# Designing a nanobody against the arginine repressor

The target was an arginine repressor from a bacterium of the FCB group, one of a family of proteins that regulate genes for arginine metabolism. The site was an exposed stretch of β-sheet with its neighbouring loops and helices, offering backbone hydrogen bonds, hydrophobic patches and several acidic side chains.

Target sequence: MSTKQYRQETIRKMIEQGHFHTQREIIAVLTKKGIQINQGTLSKDFKALHVLKIRASDGRFKYVIPRYYSSETQDELVEREVRDFVAGVEDATNMVVLKTSAGHASGVCETIDRAAWPEVVGTIAGENTILLISKSPQQAKKLKKRIEKILEDKRDTL

Starting nanobody: QVQLQESGGGLVQPGGSLRLSCAASGFTFSRYAMSWVRQAPGEGREWVSYISFNSILIYYADSVKGRFTIARDNVKNTLYLLMDSLKSDDTAVYYCARSKKGGFRYKDLGALVVWGQGTQVTVSS

All structures and binding effects described here were computed, and none was measured. Residues are numbered sequentially along each chain, without an antibody numbering scheme.

In the starting model, the binder's CDR3 lay along the target strand from G88 to E90, CDR2 gathered around target A87, and CDR1 reached target E152 on a nearby helix. Each round made several swaps in the template, the best design up to that point, and was compared with it.

Round 1. R31K changed a CDR1 arginine that rested against target E152. F104H changed a CDR3 phenylalanine that lay across target G88, V89, E90, V97 and K99 and hydrogen-bonded to E90 through its backbone. Predicted engagement of the target waned sharply, and the starting design remained the template. The variant could not be placed reliably, so its contacts were unknown. A smaller, more polar histidine probably covered that patch poorly, although R31K may have contributed.

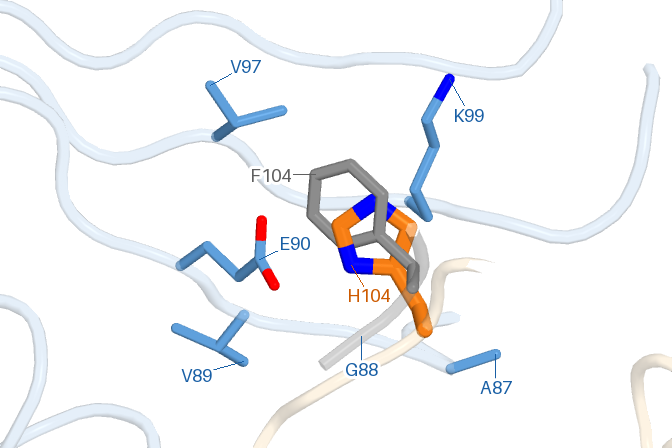
F104H beside target G88, V89, E90, V97 and K99, with the old side chain in gray, the new one in orange and target residues in blue. Throughout, dashed lines are the polar contacts of just the one model drawn; a bond that most other predictions lack is treated as absent in the text.

Round 2. L57Q and G102I accompanied F104H. In CDR2, L57 had touched target A87, while G102 in CDR3 had shared a backbone hydrogen bond with target V89. Modelled binding after these swaps was much weaker, and they were dropped. No dependable structure of the complex emerged. Putting polar groups in place of two hydrophobic contacts was a plausible cause, and the effect of isoleucine could not be separated from it.

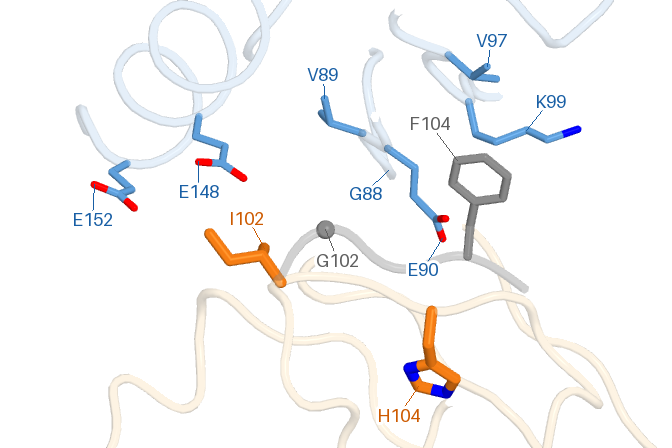
F104H and G102I laid onto the template's pose, near target V89, E90, V97, E148 and E152.

Round 3. I56S replaced a CDR2 isoleucine nestled against target F85, A87 and S101. G102F and F104Y enlarged the residues whose backbones bonded to target V89 and E90. The combination was predicted to weaken binding greatly and was set aside. With no trustworthy pose, lost hydrophobic contact at binder position 56 and added bulk in CDR3 both remained possible explanations.

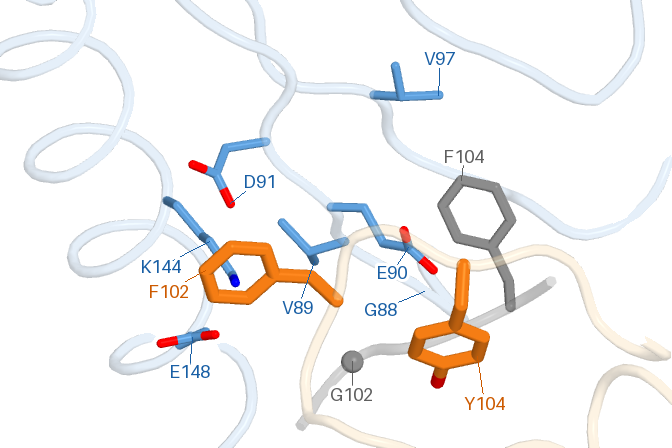
F104Y and G102F laid onto the template's pose, near target V89, E90, V97, K144 and E148.

Round 4. I56V trimmed the side chain touching target F85, A87 and S101, and K101L replaced a CDR3 lysine that formed a salt bridge with target E152. In the predictions, the pair appeared to compromise binding, so the template stood. The variant's position on the target was uncertain. Leucine cannot pair with a glutamate's charge, which may explain the loss, though the shorter valine could also have mattered.

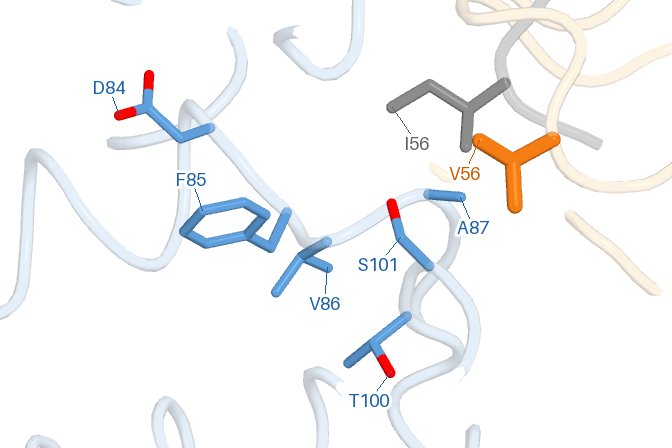
I56V beside target F85, V86, A87 and S101.

Round 5. I56L reshaped the residue against target F85, A87 and S101, and G102A added a methyl group opposite target V89. R105K replaced a CDR3 arginine that lay against target E90 and formed a salt bridge with it. The set was computed to be about binding-neutral and was not adopted. Binder L56 touched only F85, A102 kept the backbone bond, and K105 met E90 without the salt bridge. Binder S52 gained contact with target A87. These conservative swaps seemed tolerable, although gains and losses may have cancelled.

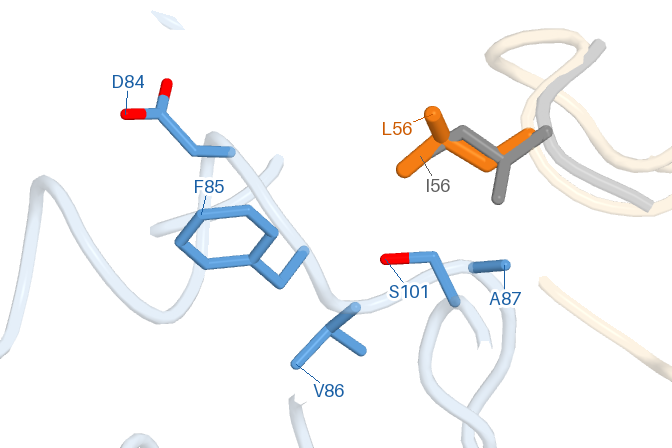
I56L beside target D84, F85, A87 and S101.

Round 6. R31N replaced the arginine resting on target E152, and I56L again altered the contact with target F85, A87 and S101. Predicted binding placed the variant above the template, and both swaps were carried forward. Binder N31 hydrogen-bonded to the backbone of target D153, and its neighbour S30 also bonded to D153. L56 kept the isoleucine's partners, while binder S52 reached target A87 and binder L57 reached target K99. The short, polar asparagine may have let CDR1 settle against the end of the helix, but neither swap was tested alone.

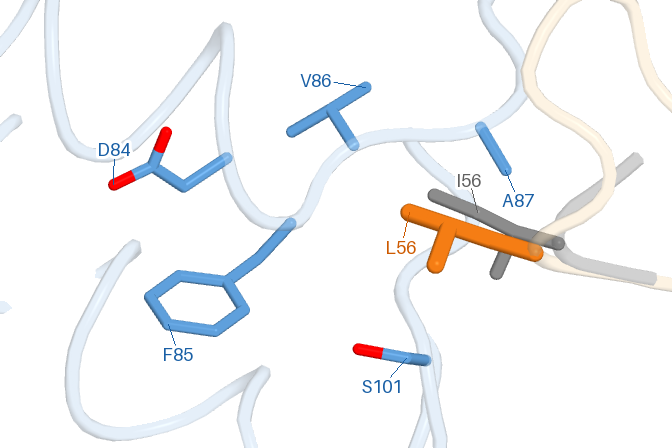
I56L with target F85, V86, A87 and S101.

Round 7. Y50L changed a CDR2 tyrosine that only grazed target A87. F104D replaced the ring spanning target G88 to E90, V97 and K99, and R105Y replaced the arginine paired with E90. Modelled engagement fell steeply, and the template was retained. No reliable pose was found. Aspartate probably suited the site badly, since it removed hydrophobic surface and put a negative charge near E90 just as the neighbouring positive charge was lost.

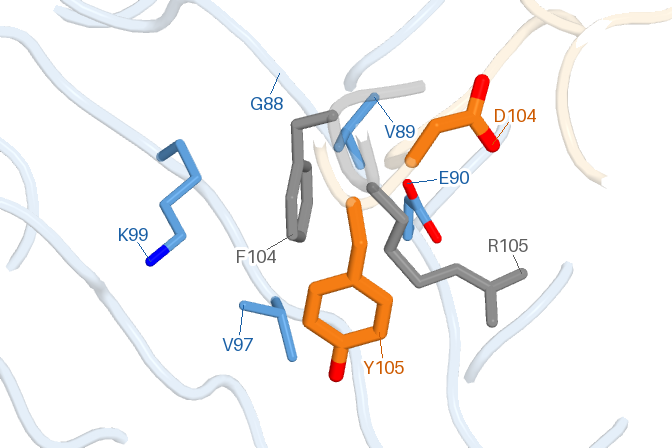
F104D and R105Y laid onto the template's pose, near target G88, V89, E90, V97 and K99.

Round 8. N54D altered a CDR2 asparagine that hydrogen-bonded to the backbone of target V86 and touched A87, while F104H again replaced the ring on the target's sheet. Binding afterwards was predicted to be far weaker, and neither swap was kept. The complex could not be modelled with confidence. Aspartate lacks asparagine's side-chain hydrogen-bond donor, so the variant may have lost a hold in CDR2 as well as in CDR3.

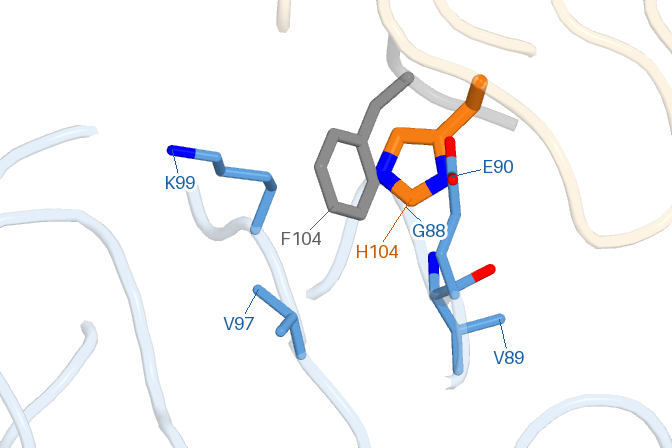
F104H laid onto the template's pose, near target G88, V89, E90, V97 and K99.

Round 9. S30R replaced the serine bonded to target D153, L57D the leucine touching target A87 and K99, and F104L the ring over the sheet. Together they severely weakened computed binding and were discarded. The variant had no well-defined placement. Leucine is hydrophobic but lacks a broad, flat face, which may have mattered at binder position 104, although either new charge could also have been responsible.

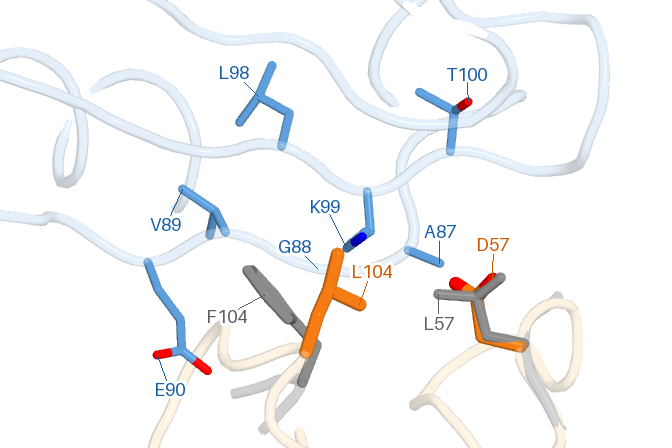
F104L and L57D laid onto the template's pose, near target A87, G88, V89, E90 and K99.

Round 10. L56I restored isoleucine against target F85, A87 and S101. G102F put a ring on the residue backbone-bonded to target V89, and A111T changed a CDR3 residue with no consistent target contact. The swaps appeared to boost predicted binding, and this variant became the template. Binder F102 kept the backbone bond and pressed against target V89, E148, L151 and E152. I56 held the same partners, and T111 made no lasting contact. The CDR1 bonds to target D153 disappeared, as did the contact between binder N54 and target A87. The likeliest source of the gain was the ring filling space between strand and helix, though it was not isolated. By that reading, the companion swaps accounted for the loss in round 3.

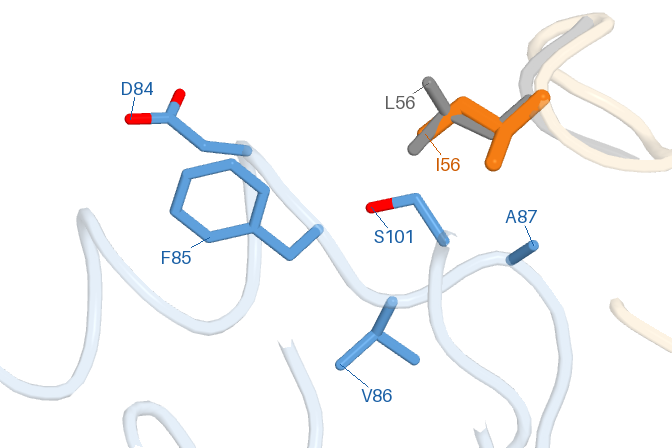
L56I beside target D84, F85, A87 and S101.

Round 11. L57Y enlarged the residue on target A87, K101L removed the lysine paired with target E152, and F102Y added a hydroxyl to the ring between strand and helix. The set was a predicted loss for binding and was not kept. Binder Y57 hydrogen-bonded to the backbone of target T100, Y102 bonded to those of target L151 and E152, and L101 touched target E148. However, the salt bridges to target E152 and E90 both vanished, and binder I56 left target F85. The new hydrogen bonds apparently did not repay those losses.

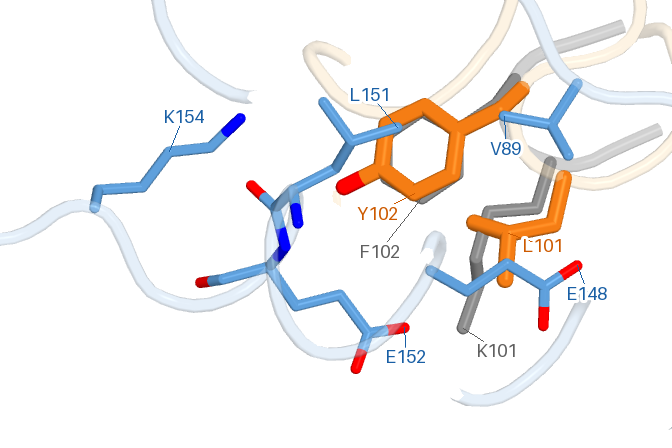
F102Y and K101L beside target V89, E148, L151 and E152.

Round 12. F53V shrank a CDR2 ring that bridged target A87 and L151, N54Y replaced the asparagine bonded to target V86, and F104H altered the ring on the sheet. The calculations put binding far below that of the template, which stayed in place. No credible pose was obtained. Thinner hydrophobic cover and loss of the asparagine's bond were plausible causes.

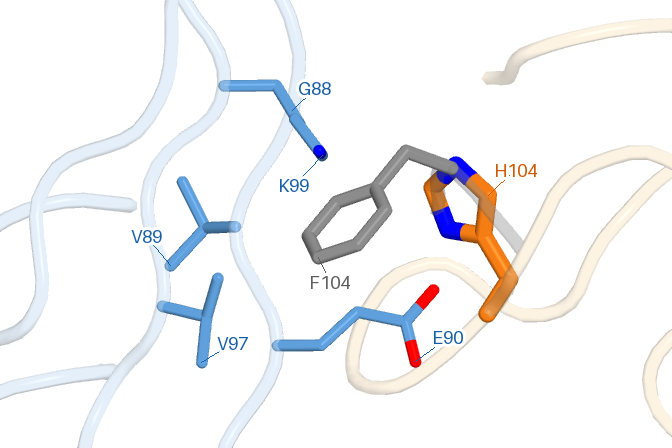
F104H laid onto the template's pose, with target G88, V89, E90, V97 and K99.

Round 13. N31D added a charge to a residue that brushed target E152. F102G removed the ring against target V89, E148, L151 and E152, and F104Y added a hydroxyl to the ring on the sheet. Predicted engagement dropped greatly, and the swaps were rejected. The binder shifted, with D31 forming a salt bridge to target K154 but sitting near the like charge of E152. Y104 kept the phenylalanine's contacts, whereas G102 kept only its backbone bond. Binder S52 left target A87, and binder R105 lost its backbone bond to target E90. Lost packing and charge repulsion probably contributed, and the contacts did not reveal whether the hydroxyl carried a cost.

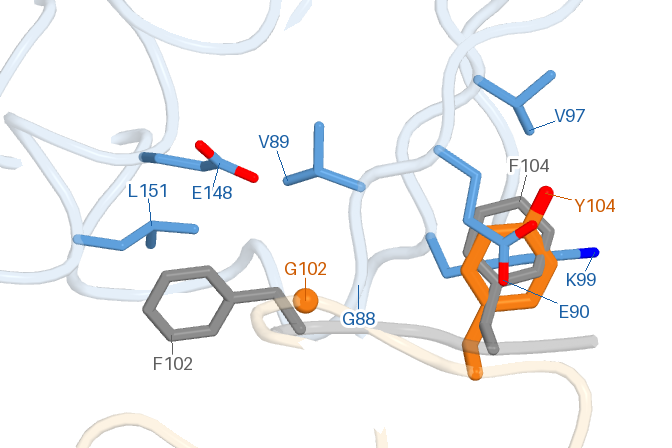
F104Y and F102G beside target V89, E90, V97, K99, E148 and L151.

Round 14. F53Q and F102V replaced the two rings that touched target L151, and I56V shortened the residue against target F85, A87 and S101. Expected binding was much weaker, leaving the template unchanged. The variant could not be positioned with any certainty. Each swap reduced hydrophobic surface, which suggested a cumulative loss of packing.

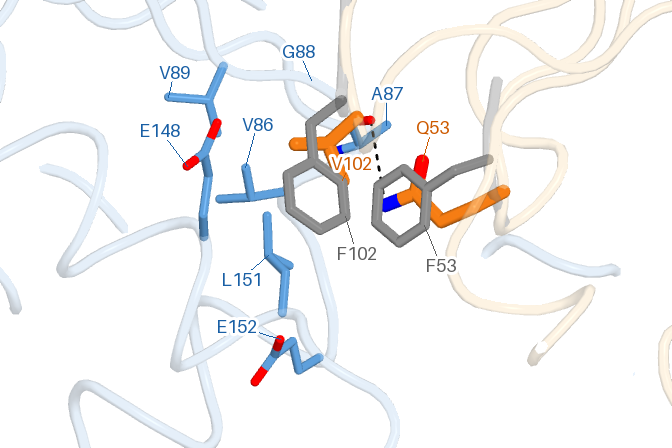
F102V and F53Q beside target A87, V89, E148, L151 and E152.

Round 15. Y50M changed the tyrosine skimming target A87, F53W enlarged the ring on target A87 and L151, and R105H replaced the arginine paired with target E90. The swaps weakened modelled binding and were not adopted. Binder M50 had no stable contact. W53 kept the old partners, reached target K154 and hydrogen-bonded to the backbone of A87. H105 still touched and hydrogen-bonded to E90 but formed no salt bridge. Losing the positive charge may have outweighed the added contacts, since the lysine tolerated in round 5 had preserved that charge even without the bridge.

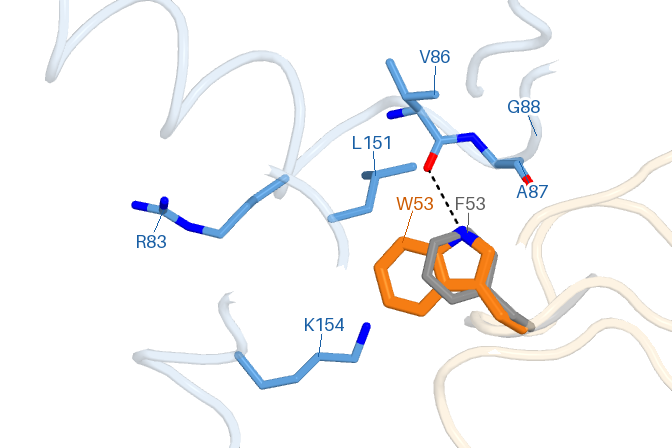
F53W beside target V86, A87, L151 and K154.

The best design overall came from round 10 and differed from the start by R31N, G102F and A111T. It was predicted to bind far better than the starting nanobody, with moderate confidence in the modelled interface.

Final nanobody: QVQLQESGGGLVQPGGSLRLSCAASGFTFSNYAMSWVRQAPGEGREWVSYISFNSILIYYADSVKGRFTIARDNVKNTLYLLMDSLKSDDTAVYYCARSKKFGFRYKDLGTLVVWGQGTQVTVSS

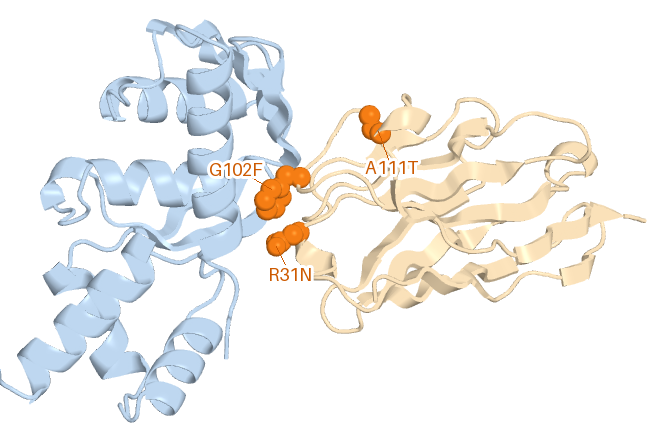
The final complex, with the target in pale blue, the binder in pale orange and the side chains that differ from the start as orange spheres.

The predictions favoured a binder whose CDR3 backbone bonded to target V89 and E90, with phenylalanine at position 104 covering the sheet and another at 102 reaching the helix around target L151. Every variant with histidine, tyrosine, leucine or aspartate at 104 fared far worse, though always alongside other swaps. Positive side chains were preferred at binder positions 101 and 105, facing target E152 and E90.

In CDR2, the predictions favoured hydrophobic F53, I56 and L57 around target A87, with leucine also acceptable at 56 and N54 bonding to the backbone of target V86. Binder N31 and T111 arrived in improved variants but made little or no contact in the final model, so their value was less clear. The changes to avoid, on this evidence, were replacing F104, making the hydrophobic contacts smaller or more polar, placing acidic residues beside the target's glutamates, and trading positive charges for extra hydrogen bonds.